Researcher: The target is the ACT domain-containing protein from Bradyrhizobium sp. AS23.2.
Target sequence: MADKELELNGAVANAIDGAVRLLGDIERFGLRLASLRLQASEGAAAEIFVSLAVPADCDPEQLRSRFARHCAVLSLRLDRVALQ
Starting binder sequence: MRRLRSRRNFLRPPRADGRPPFTFEMNFRNAPPGDREEAESLFDRFIEAAELPPDFVRLLRALFSFLRRRRTPPARGALRRLAEIIEEYRRRRR

Predicted starting complex, target first:
Amino acid sequence: MADKELELNGAVANAIDGAVRLLGDIERFGLRLASLRLQASEGAAAEIFVSLAVPADCDPEQLRSRFARHCAVLSLRLDRVALQ
Amino acid sequence: MRRLRSRRNFLRPPRADGRPPFTFEMNFRNAPPGDREEAESLFDRFIEAAELPPDFVRLLRALFSFLRRRRTPPARGALRRLAEIIEEYRRRRR
């Protein structure tokens, strides 16, 4: 059974702390992390790019919406869904 | 974007809330299989020796939790790359 790969792009209020909180949710949902990129300009906020491997029957938009509810996540967009 | 930031900030040590611009990236897609116990021991020794800022330690521990709990064990190459990124960060601080 092929997994999906989801690519999420967003911003977090505090670069490191926001990333840690997002990773905690991903772990809580039992998902597999494929990659993380964190890009901070000047200041505390940062762009975050996350790729996840999730089961093929997972609803990507529901995951995005759940992750976006955390107060440290300023925005989160589902950029790509691909079968592996 | 690197041009604009590297010229302005390269001489300043980071502060907790005034951290200079950075990019942190890890990719686990094609990491080769590795010895989980060896990788865990190497990671613990590295964290202890590196004297990283506490928020970086929290990030690295969160990432390592994914490596440890997955069917694909952490690759020695991925840990080595992580160590290289951290060493580069330390050099920029000092």
Everything said here about structures and outcomes is computed; no assay has measured any of it. Step 1 makes one replacement in the starting design, L59V. What does Leu59 do there?

Modeller: Leu59 sits on the binder's helix 2 and packs against target Ile16 and Val20. With valine the design ranks lower, so the starting design remains the parent. The variant's pose is too uncertain to list new contacts. Valine is shorter, so it may fill less of the space beside those two residues.

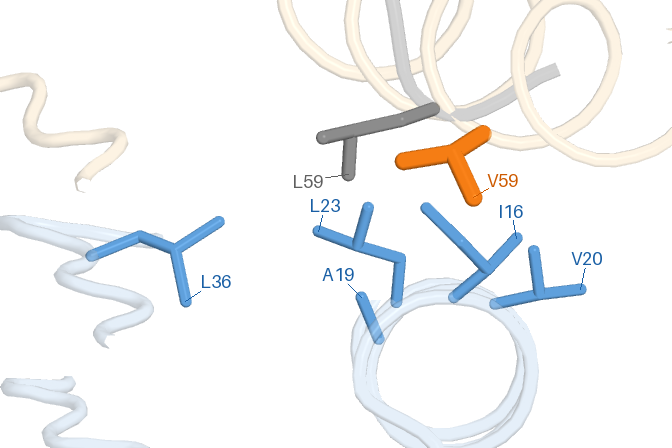
Close-up of L59V, with the old side chain in gray, the new one in orange and target residues Ile16, Ala19, Val20, Leu23 and Leu36 in blue. Only one of the repeated predictions is pictured each time, with dashes for its possible hydrogen bonds; some don't hold up in repeat predictions, and the text doesn't count them.

Researcher: Step 2 combines F22L, R29Y and L59M. What are those three residues touching?

Modeller: Phe22, on strand 2, packs on target Ala15, Ile16, Leu38 and Ala40, and its backbone hydrogen-bonds with Ala40. Arg29, in a loop, forms a salt bridge with target Glu5, packs on Ala34 and hydrogen-bonds to Ser51. Leu59 is as before. The trio ranks lower, and the parent stays. No reliable pose comes with it. Tyrosine has no charge to offer Glu5, which may contribute, but the three changes can't be separated.

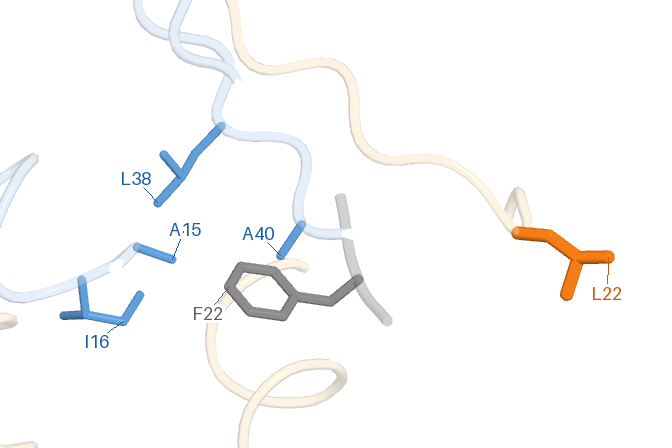
Close-up of F22L, the variant laid onto the earlier design's pose, with target residues Ala15, Ile16, Leu38 and Ala40.

Researcher: Step 3 is M26I, in the middle of strand 2. What does the methionine contribute?

Modeller: Its backbone hydrogen-bonds with target Leu36; its side chain has no listed contact. The isoleucine version ranks higher and becomes the parent. The backbone bond remains, while Ala62 loses its packing on target Leu23 and Leu63 its packing on Leu36. The contacts therefore don't explain the gain. One possibility is that isoleucine, branched close to the backbone, suits a strand better.

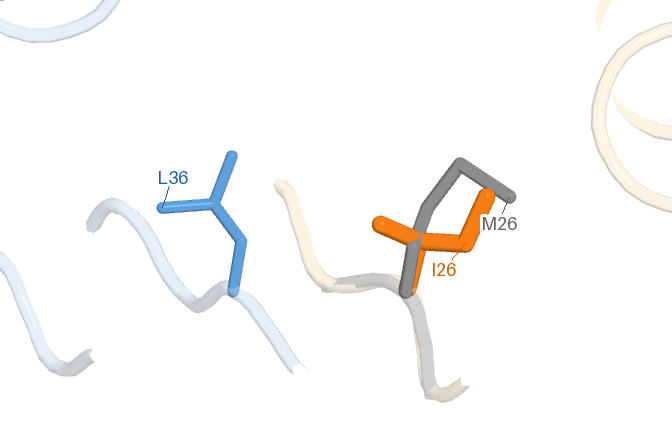
Close-up of M26I beside target residue Leu36.

Researcher: Step 4 takes F22L alone into this new parent. Are the phenylalanine's contacts unchanged?

Modeller: Yes: target Ala15, Ile16, Leu38 and Ala40, plus the backbone bond with Ala40. The replacement ranks lower and is not kept. The model doesn't settle on a dependable pose, so any reason is tentative: leucine is smaller and lacks the aromatic ring, and probably covers less of this greasy patch.

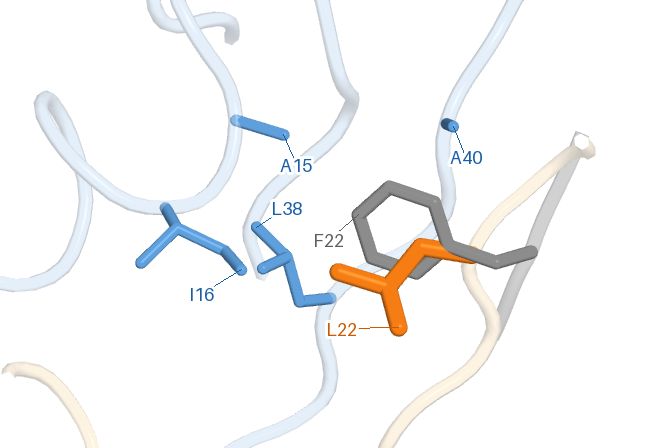
Close-up of F22L in the M26I parent, with target residues Ala15, Ile16, Leu38 and Ala40.

Researcher: Step 5 groups P21A, R58Y and R69E. What would each one alter?

Modeller: Pro21, in the loop before strand 2, packs on target Ser41. On helix 2, Arg58 forms a salt bridge with target Asp17, and Arg69 forms one with Glu27. The group ranks lower; the parent is unchanged. Its interface isn't predicted clearly enough to describe. R69E would set a negative charge near the negative Glu27, a likely handicap, though the shares of the three can't be told apart.

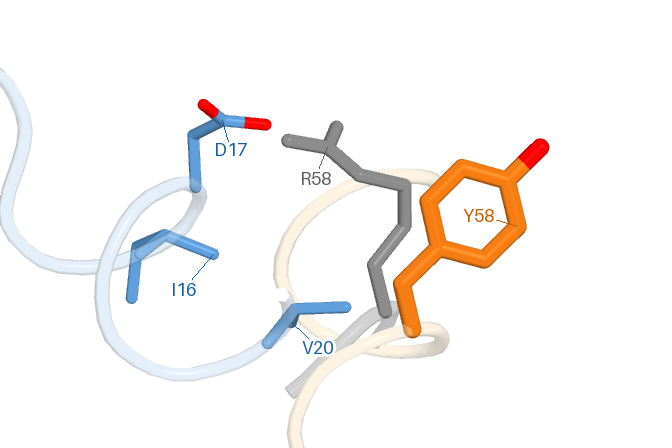
Close-up of R58Y, with target residues Ile16, Asp17 and Val20.

Researcher: Step 6 changes strand 2 and the loop after it: F24Y, E25P and F28V. What is at stake there?

Modeller: Phe24 makes a backbone hydrogen bond with target Leu38, and Glu25 packs on Arg37. Phe28 packs on Leu33 and Ala34 and has a backbone bond with Ala34. Together the replacements rank far lower, so the parent holds. No trustworthy pose emerges. Proline generally fits poorly inside a strand, which may matter here, but nothing isolates it from the other two.

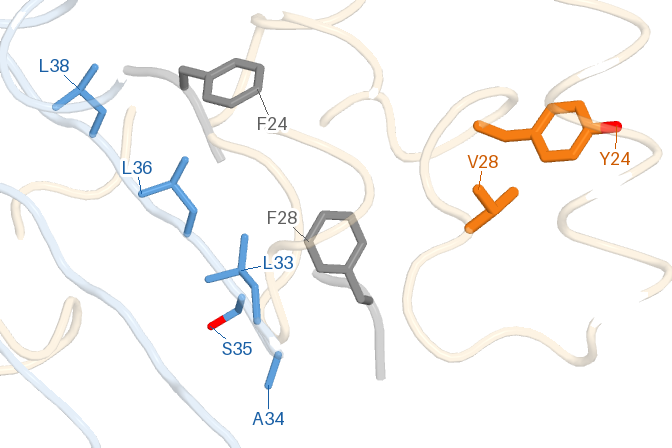
Close-up of F24Y and F28V, the variant laid onto the earlier design's pose, with target residues Leu33, Ala34, Ser35, Leu36 and Leu38.

Researcher: Step 7 is R19S, F22I and L63A. Which contacts do these involve?

Modeller: Arg19, in a loop, only grazes target Asn14, Ala15, Ile16 and Ser41. Phe22 has its usual greasy contacts and backbone bond, and Leu63, on helix 2, packs on Leu23. The combination ranks far lower and is dropped. Its placement on the target is unclear. All three new side chains are smaller, so lost contact area is a fair guess, without assigning blame to any one.

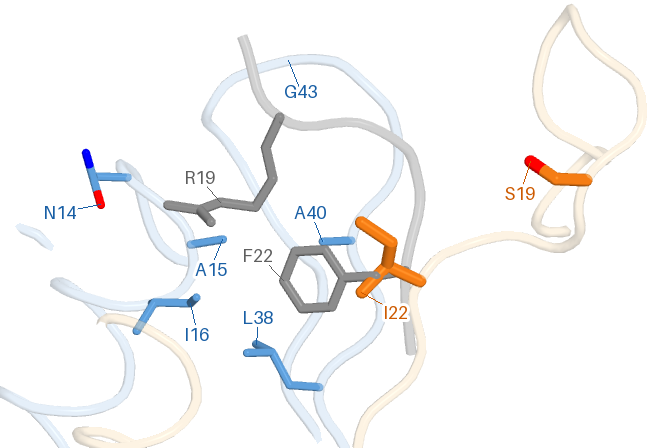
Close-up of F22I and R19S, with target residues Asn14, Ala15, Ile16, Leu38, Ala40 and Gly43.

Researcher: Step 8 is a single replacement on helix 2, F66Y. What surrounds the phenylalanine?

Modeller: Target Ile26, Glu27, Arg32 and Leu33. Tyrosine ranks higher here, and this design is the new parent. Tyr66 still packs on Ile26, Glu27 and Leu33, and its side chain now hydrogen-bonds to the backbone of Leu31 and Leu33. Pro21 also picks up packing on Glu42. The likely benefit is that tyrosine keeps the aromatic ring and adds a polar hydroxyl.

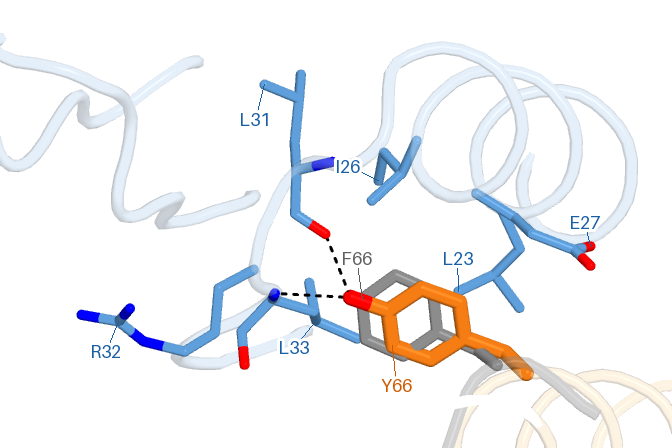
Close-up of F66Y, with target residues Leu23, Ile26, Glu27, Leu31, Arg32 and Leu33.

Researcher: Step 9 brings F24K, R69L and R70Q together. What do the old residues do?

Modeller: Phe24 keeps its backbone bond with target Leu38. Arg69 packs on Glu27 and pairs with its charge, while Arg70 has only weak contact with Glu27, Gly30 and Leu31. The set ranks far lower, leaving the parent in place, and the predicted pose is not dependable. R69L removes the positive charge facing Glu27, a plausible part of the loss, but only a part that can't be measured against the others.

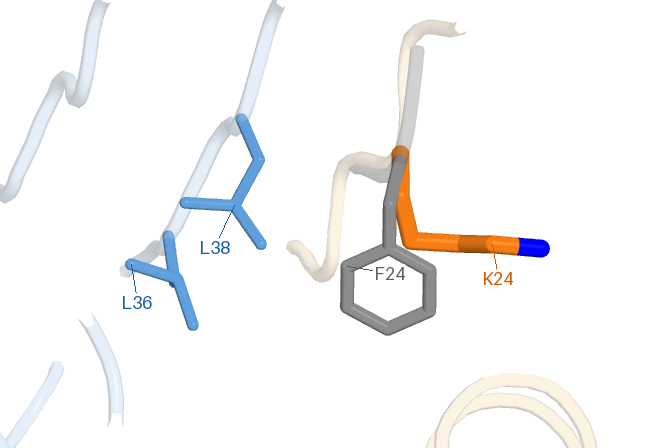
Close-up of F24K, with target residues Leu36 and Leu38.

Researcher: Step 10 tests position 24 by itself, with F24L. Does the side chain matter, or only the backbone?

Modeller: In the parent, only the backbone bond with target Leu38 is listed. The leucine variant ranks far lower, so Phe24 stays. Yet that backbone bond survives, and Pro21 even gains packing on Ser41. The contacts leave the size of this drop unexplained.

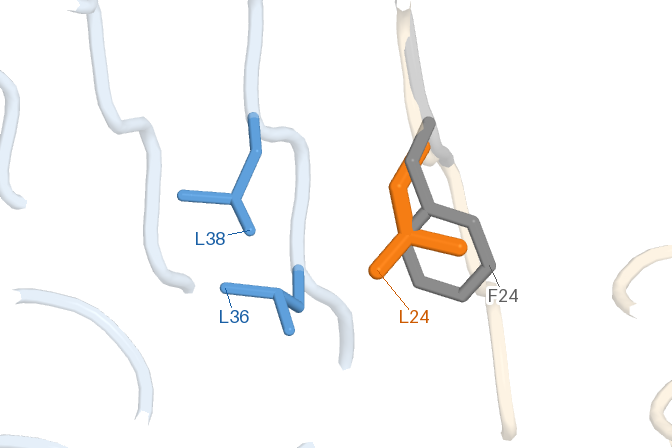
Close-up of F24L, with target residues Leu36 and Leu38.

Researcher: Step 11 returns to F22L, now with Tyr66 in the parent. What does Phe22 touch this time?

Modeller: It packs on target Ala15, Leu38 and Ala40 and keeps its backbone bond with Ala40. The replacement ranks far lower and is rejected. Leu22 holds the backbone bond but loses the side-chain packing; elsewhere, Pro21 lets go of Glu42 and Phe56 of Ile16. Leucine's smaller, ringless side chain again looks like the probable cause.

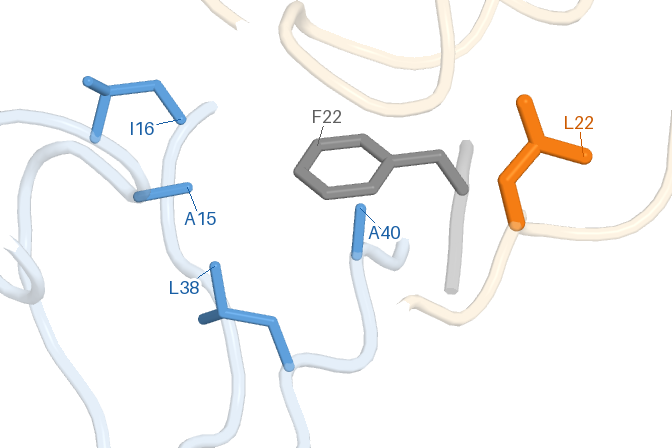
Close-up of F22L in the parent carrying Tyr66, with target residues Ala15, Ile16, Leu38 and Ala40.

Researcher: Step 12 is L63V on helix 2. What does Leu63 hold now?

Modeller: Target Leu23 and Leu36. Valine ranks lower, and the parent is retained. Val63 makes only slight contact with Leu23, and Phe56 loses its packing on Ile16. Valine's shorter reach is a reasonable explanation.

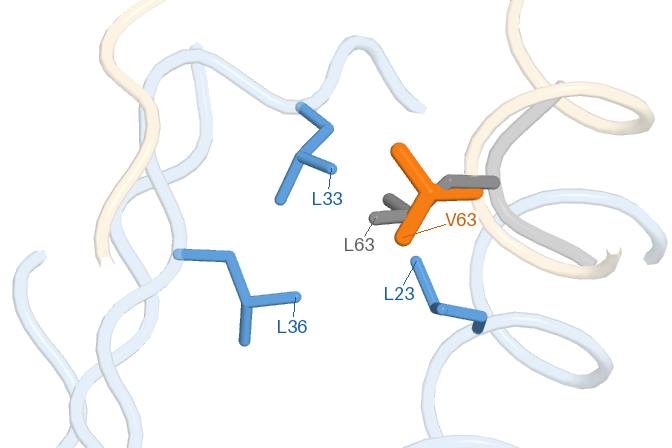
Close-up of L63V, with target residues Leu23, Leu33 and Leu36.

Researcher: Step 13 puts methionine there instead, L63M. Same starting contacts?

Modeller: The same, target Leu23 and Leu36. This one ranks about level with the parent, which therefore stays. Met63 packs on both and also on Leu33, while Phe56 again loses Ile16. Methionine is greasy and long enough to reach the same patch, which may be why little changes.

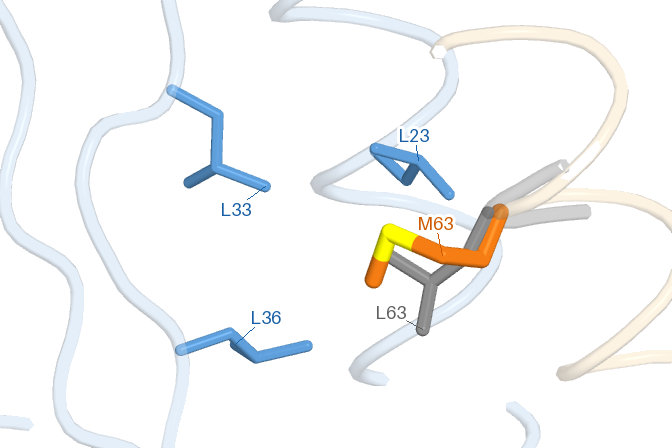
Close-up of L63M, with target residues Leu23, Leu33 and Leu36.

Researcher: Step 14 joins T23H, L67F and I85A. Do the old residues touch the target at all?

Modeller: Hardly. Thr23, on strand 2, brushes target Arg37, Leu38 and Gln39; Leu67 on helix 2 and Ile85 on helix 3 have no steady contact. The trio ranks far higher and becomes the parent. His23 packs on Arg37 and Phe67 on Leu33, while Ala85 still touches nothing. Phe22 regains Ile16, Tyr66 adds Leu23, and Arg70 hydrogen-bonds to the backbone of Leu31. The larger aromatic side chains at 23 and 67 may help by reaching further, but the credit stays shared.

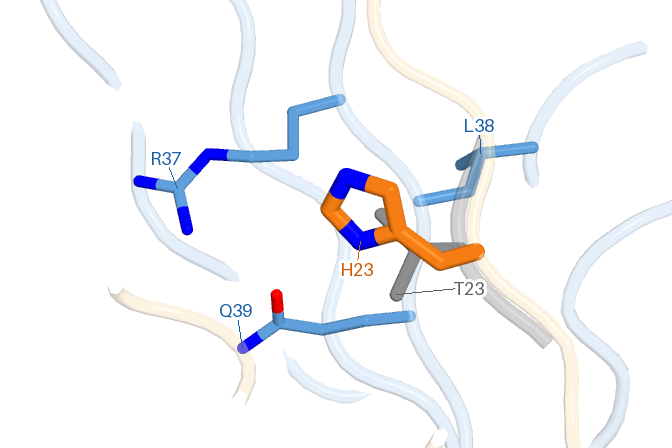
Close-up of T23H, with target residues Arg37, Leu38 and Gln39.

Researcher: Step 15 revisits F24L, alongside F46N and P74E. What are these three doing in the new parent?

Modeller: Phe24 has its backbone bond with target Leu38; Phe46 on helix 1 and Pro74 on helix 3 have no steady contact. The group ranks higher and is carried forward. Leu24 keeps the bond and packs on Leu36, Asn46 touches nothing, and Glu74 comes lightly near Arg32, an opposite charge. Pro20 gains Ala40 and Ser41, His23 moves from Arg37 to Gln39, and Asn27 loses Ser35. F24L alone fell far behind in an earlier parent, so its effect may depend on its surroundings; no single replacement earns the credit.

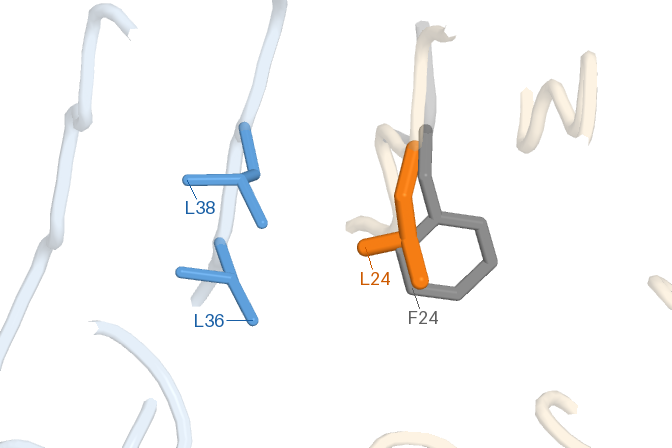
Close-up of F24L in the group with F46N and P74E, with target residues Leu36 and Leu38.

Researcher: Step 16 is F22V, A62Y and L63V. What do they replace?

Modeller: Phe22 packs on target Ala15, Ile16, Leu38 and Ala40 with its backbone bond to Ala40, Ala62 packs on Val20, and Leu63 on Leu23 and Leu36. The combination ranks far lower, so the parent stands. Tyr62 actually gains Leu23 and a hydrogen bond to Glu27, but Val22 keeps only the backbone bond and Val63 has only faint contacts. Pro20 also loses Ala40 and Ser41. Two smaller greasy side chains probably cost more than the tyrosine returns, though the three remain entangled.

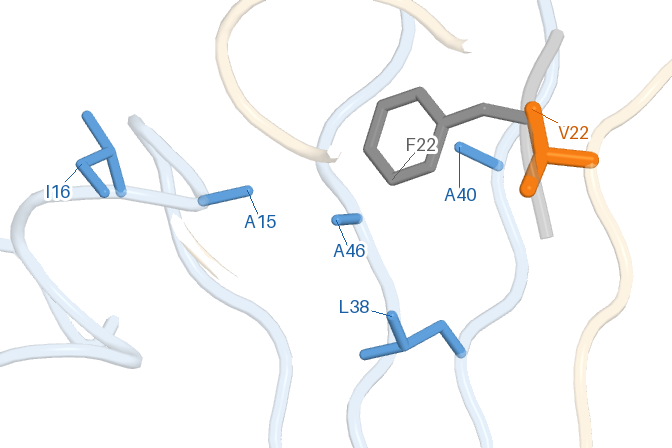
Close-up of F22V, with target residues Ala15, Ile16, Leu38, Ala40 and Ala46.

Researcher: Step 17 tries N27S, L59Y and R70Y. What is being given up?

Modeller: Asn27 barely meets target Ala34 and Ser35. Leu59 packs on Ala19 and Val20; Arg70 packs on Arg32 and hydrogen-bonds to the backbone of Leu31. The result ranks far lower and is discarded, with no firm pose to inspect. Tyrosine may be too bulky for Leu59's place, but that is a guess within a group of three.

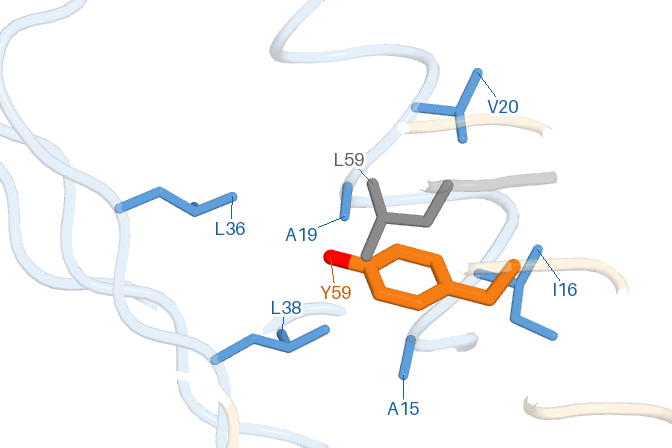
Close-up of L59Y, with target residues Ala15, Ile16, Ala19, Val20, Leu36 and Leu38.

Researcher: Step 18 combines H23R, L24I and L59V. What are the old contacts?

Modeller: His23 packs on target Gln39, Leu24 on Leu36 with its backbone bond to Leu38, and Leu59 on Ala19 and Val20. The variant ranks lower; the parent stays. Arg23 still packs on Gln39 but lies close to target Arg37, Ile24 keeps its bond and packs on Leu38 instead, and Val59 shifts to Ile16. Tyr66 loses Leu23. Two positive charges near each other are a likely drawback, one of several possible here.

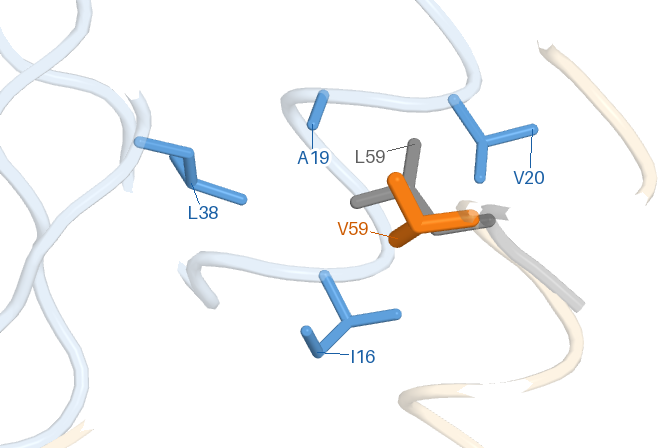
Close-up of L59V in the group with H23R and L24I, with target residues Ile16, Ala19, Val20 and Leu38.

Researcher: Step 19 is F56M, on helix 2. What does that phenylalanine touch?

Modeller: Target Ile16. Methionine ranks lower, and the parent is kept. Met56 packs on Ser41 instead, while Pro20 loses Ser41, Leu59 loses Ala19 and Ala62 loses Val20. Swapping a greasy neighbor for a polar one may be part of the reason.

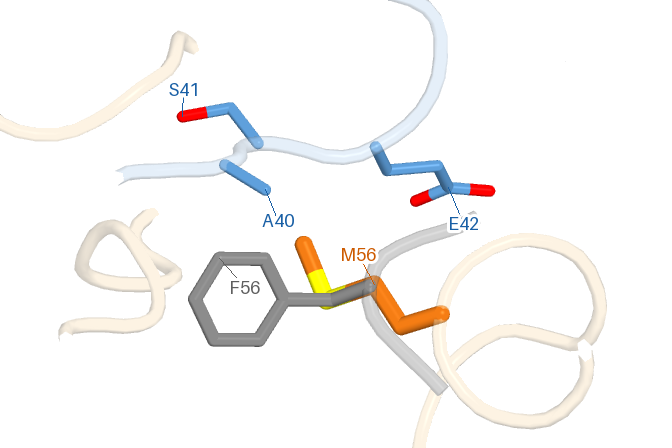
Close-up of F56M, the old binder laid onto the new pose, with target residues Ala40, Ser41 and Glu42.

Researcher: Which design ends up best overall?

Modeller: The one from step 15, which ranks far higher than the starting design.
Final binder sequence: MRRLRSRRNFLRPPRADGRPPFHLEINFRNAPPGDREEAESLFDRNIEAAELPPDFVRLLRALFSYFRRRRTPEARGALRRLAEAIEEYRRRRR

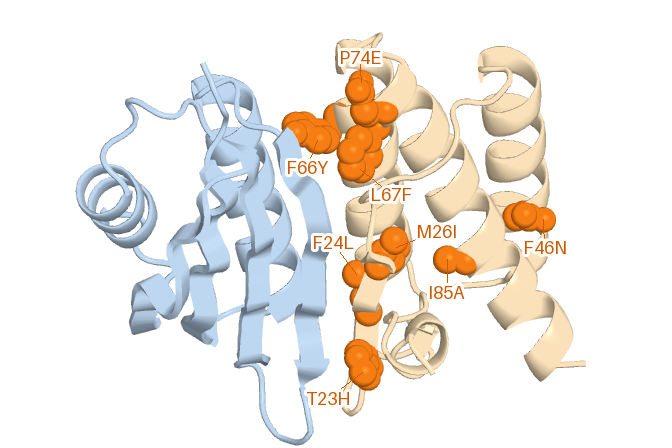
The whole final complex, target in pale blue and binder in pale orange, with the side chains that differ from the start as orange spheres.

Researcher: What does this target want from a binder?

Modeller: The predictions favor a greasy core with charged and polar contacts around it. Position 22 is the clearest case: phenylalanine covers target Ala15, Ile16, Leu38 and Ala40, and every smaller replacement ranks lower, leucine even on its own. On helix 2, keep phenylalanine at 56 and leucine at 59; position 63 takes leucine or methionine, but not the shorter valine. Tyrosine suits 66, where it pairs ring packing with hydrogen bonds to the target's backbone.

Along strand 2, isoleucine at 26 is favored. Position 24 is less settled: leucine alone ranks far lower in one parent, yet belongs to a successful group in a later one. Histidine at 23 and phenylalanine at 67 also come from a successful group, so their separate worth is unknown.

For charge, the model pairs binder Arg29, Arg58 and Arg69 with target Glu5, Asp17 and Glu27, and Arg70 reaches the backbone of Leu31. Keeping these arginines is the cautious choice, since they were replaced only in groups that rank lower. Avoid trimming the greasy core, and be wary of a negative charge facing Glu27 or a positive one beside Arg37; those last two warnings rest on grouped replacements.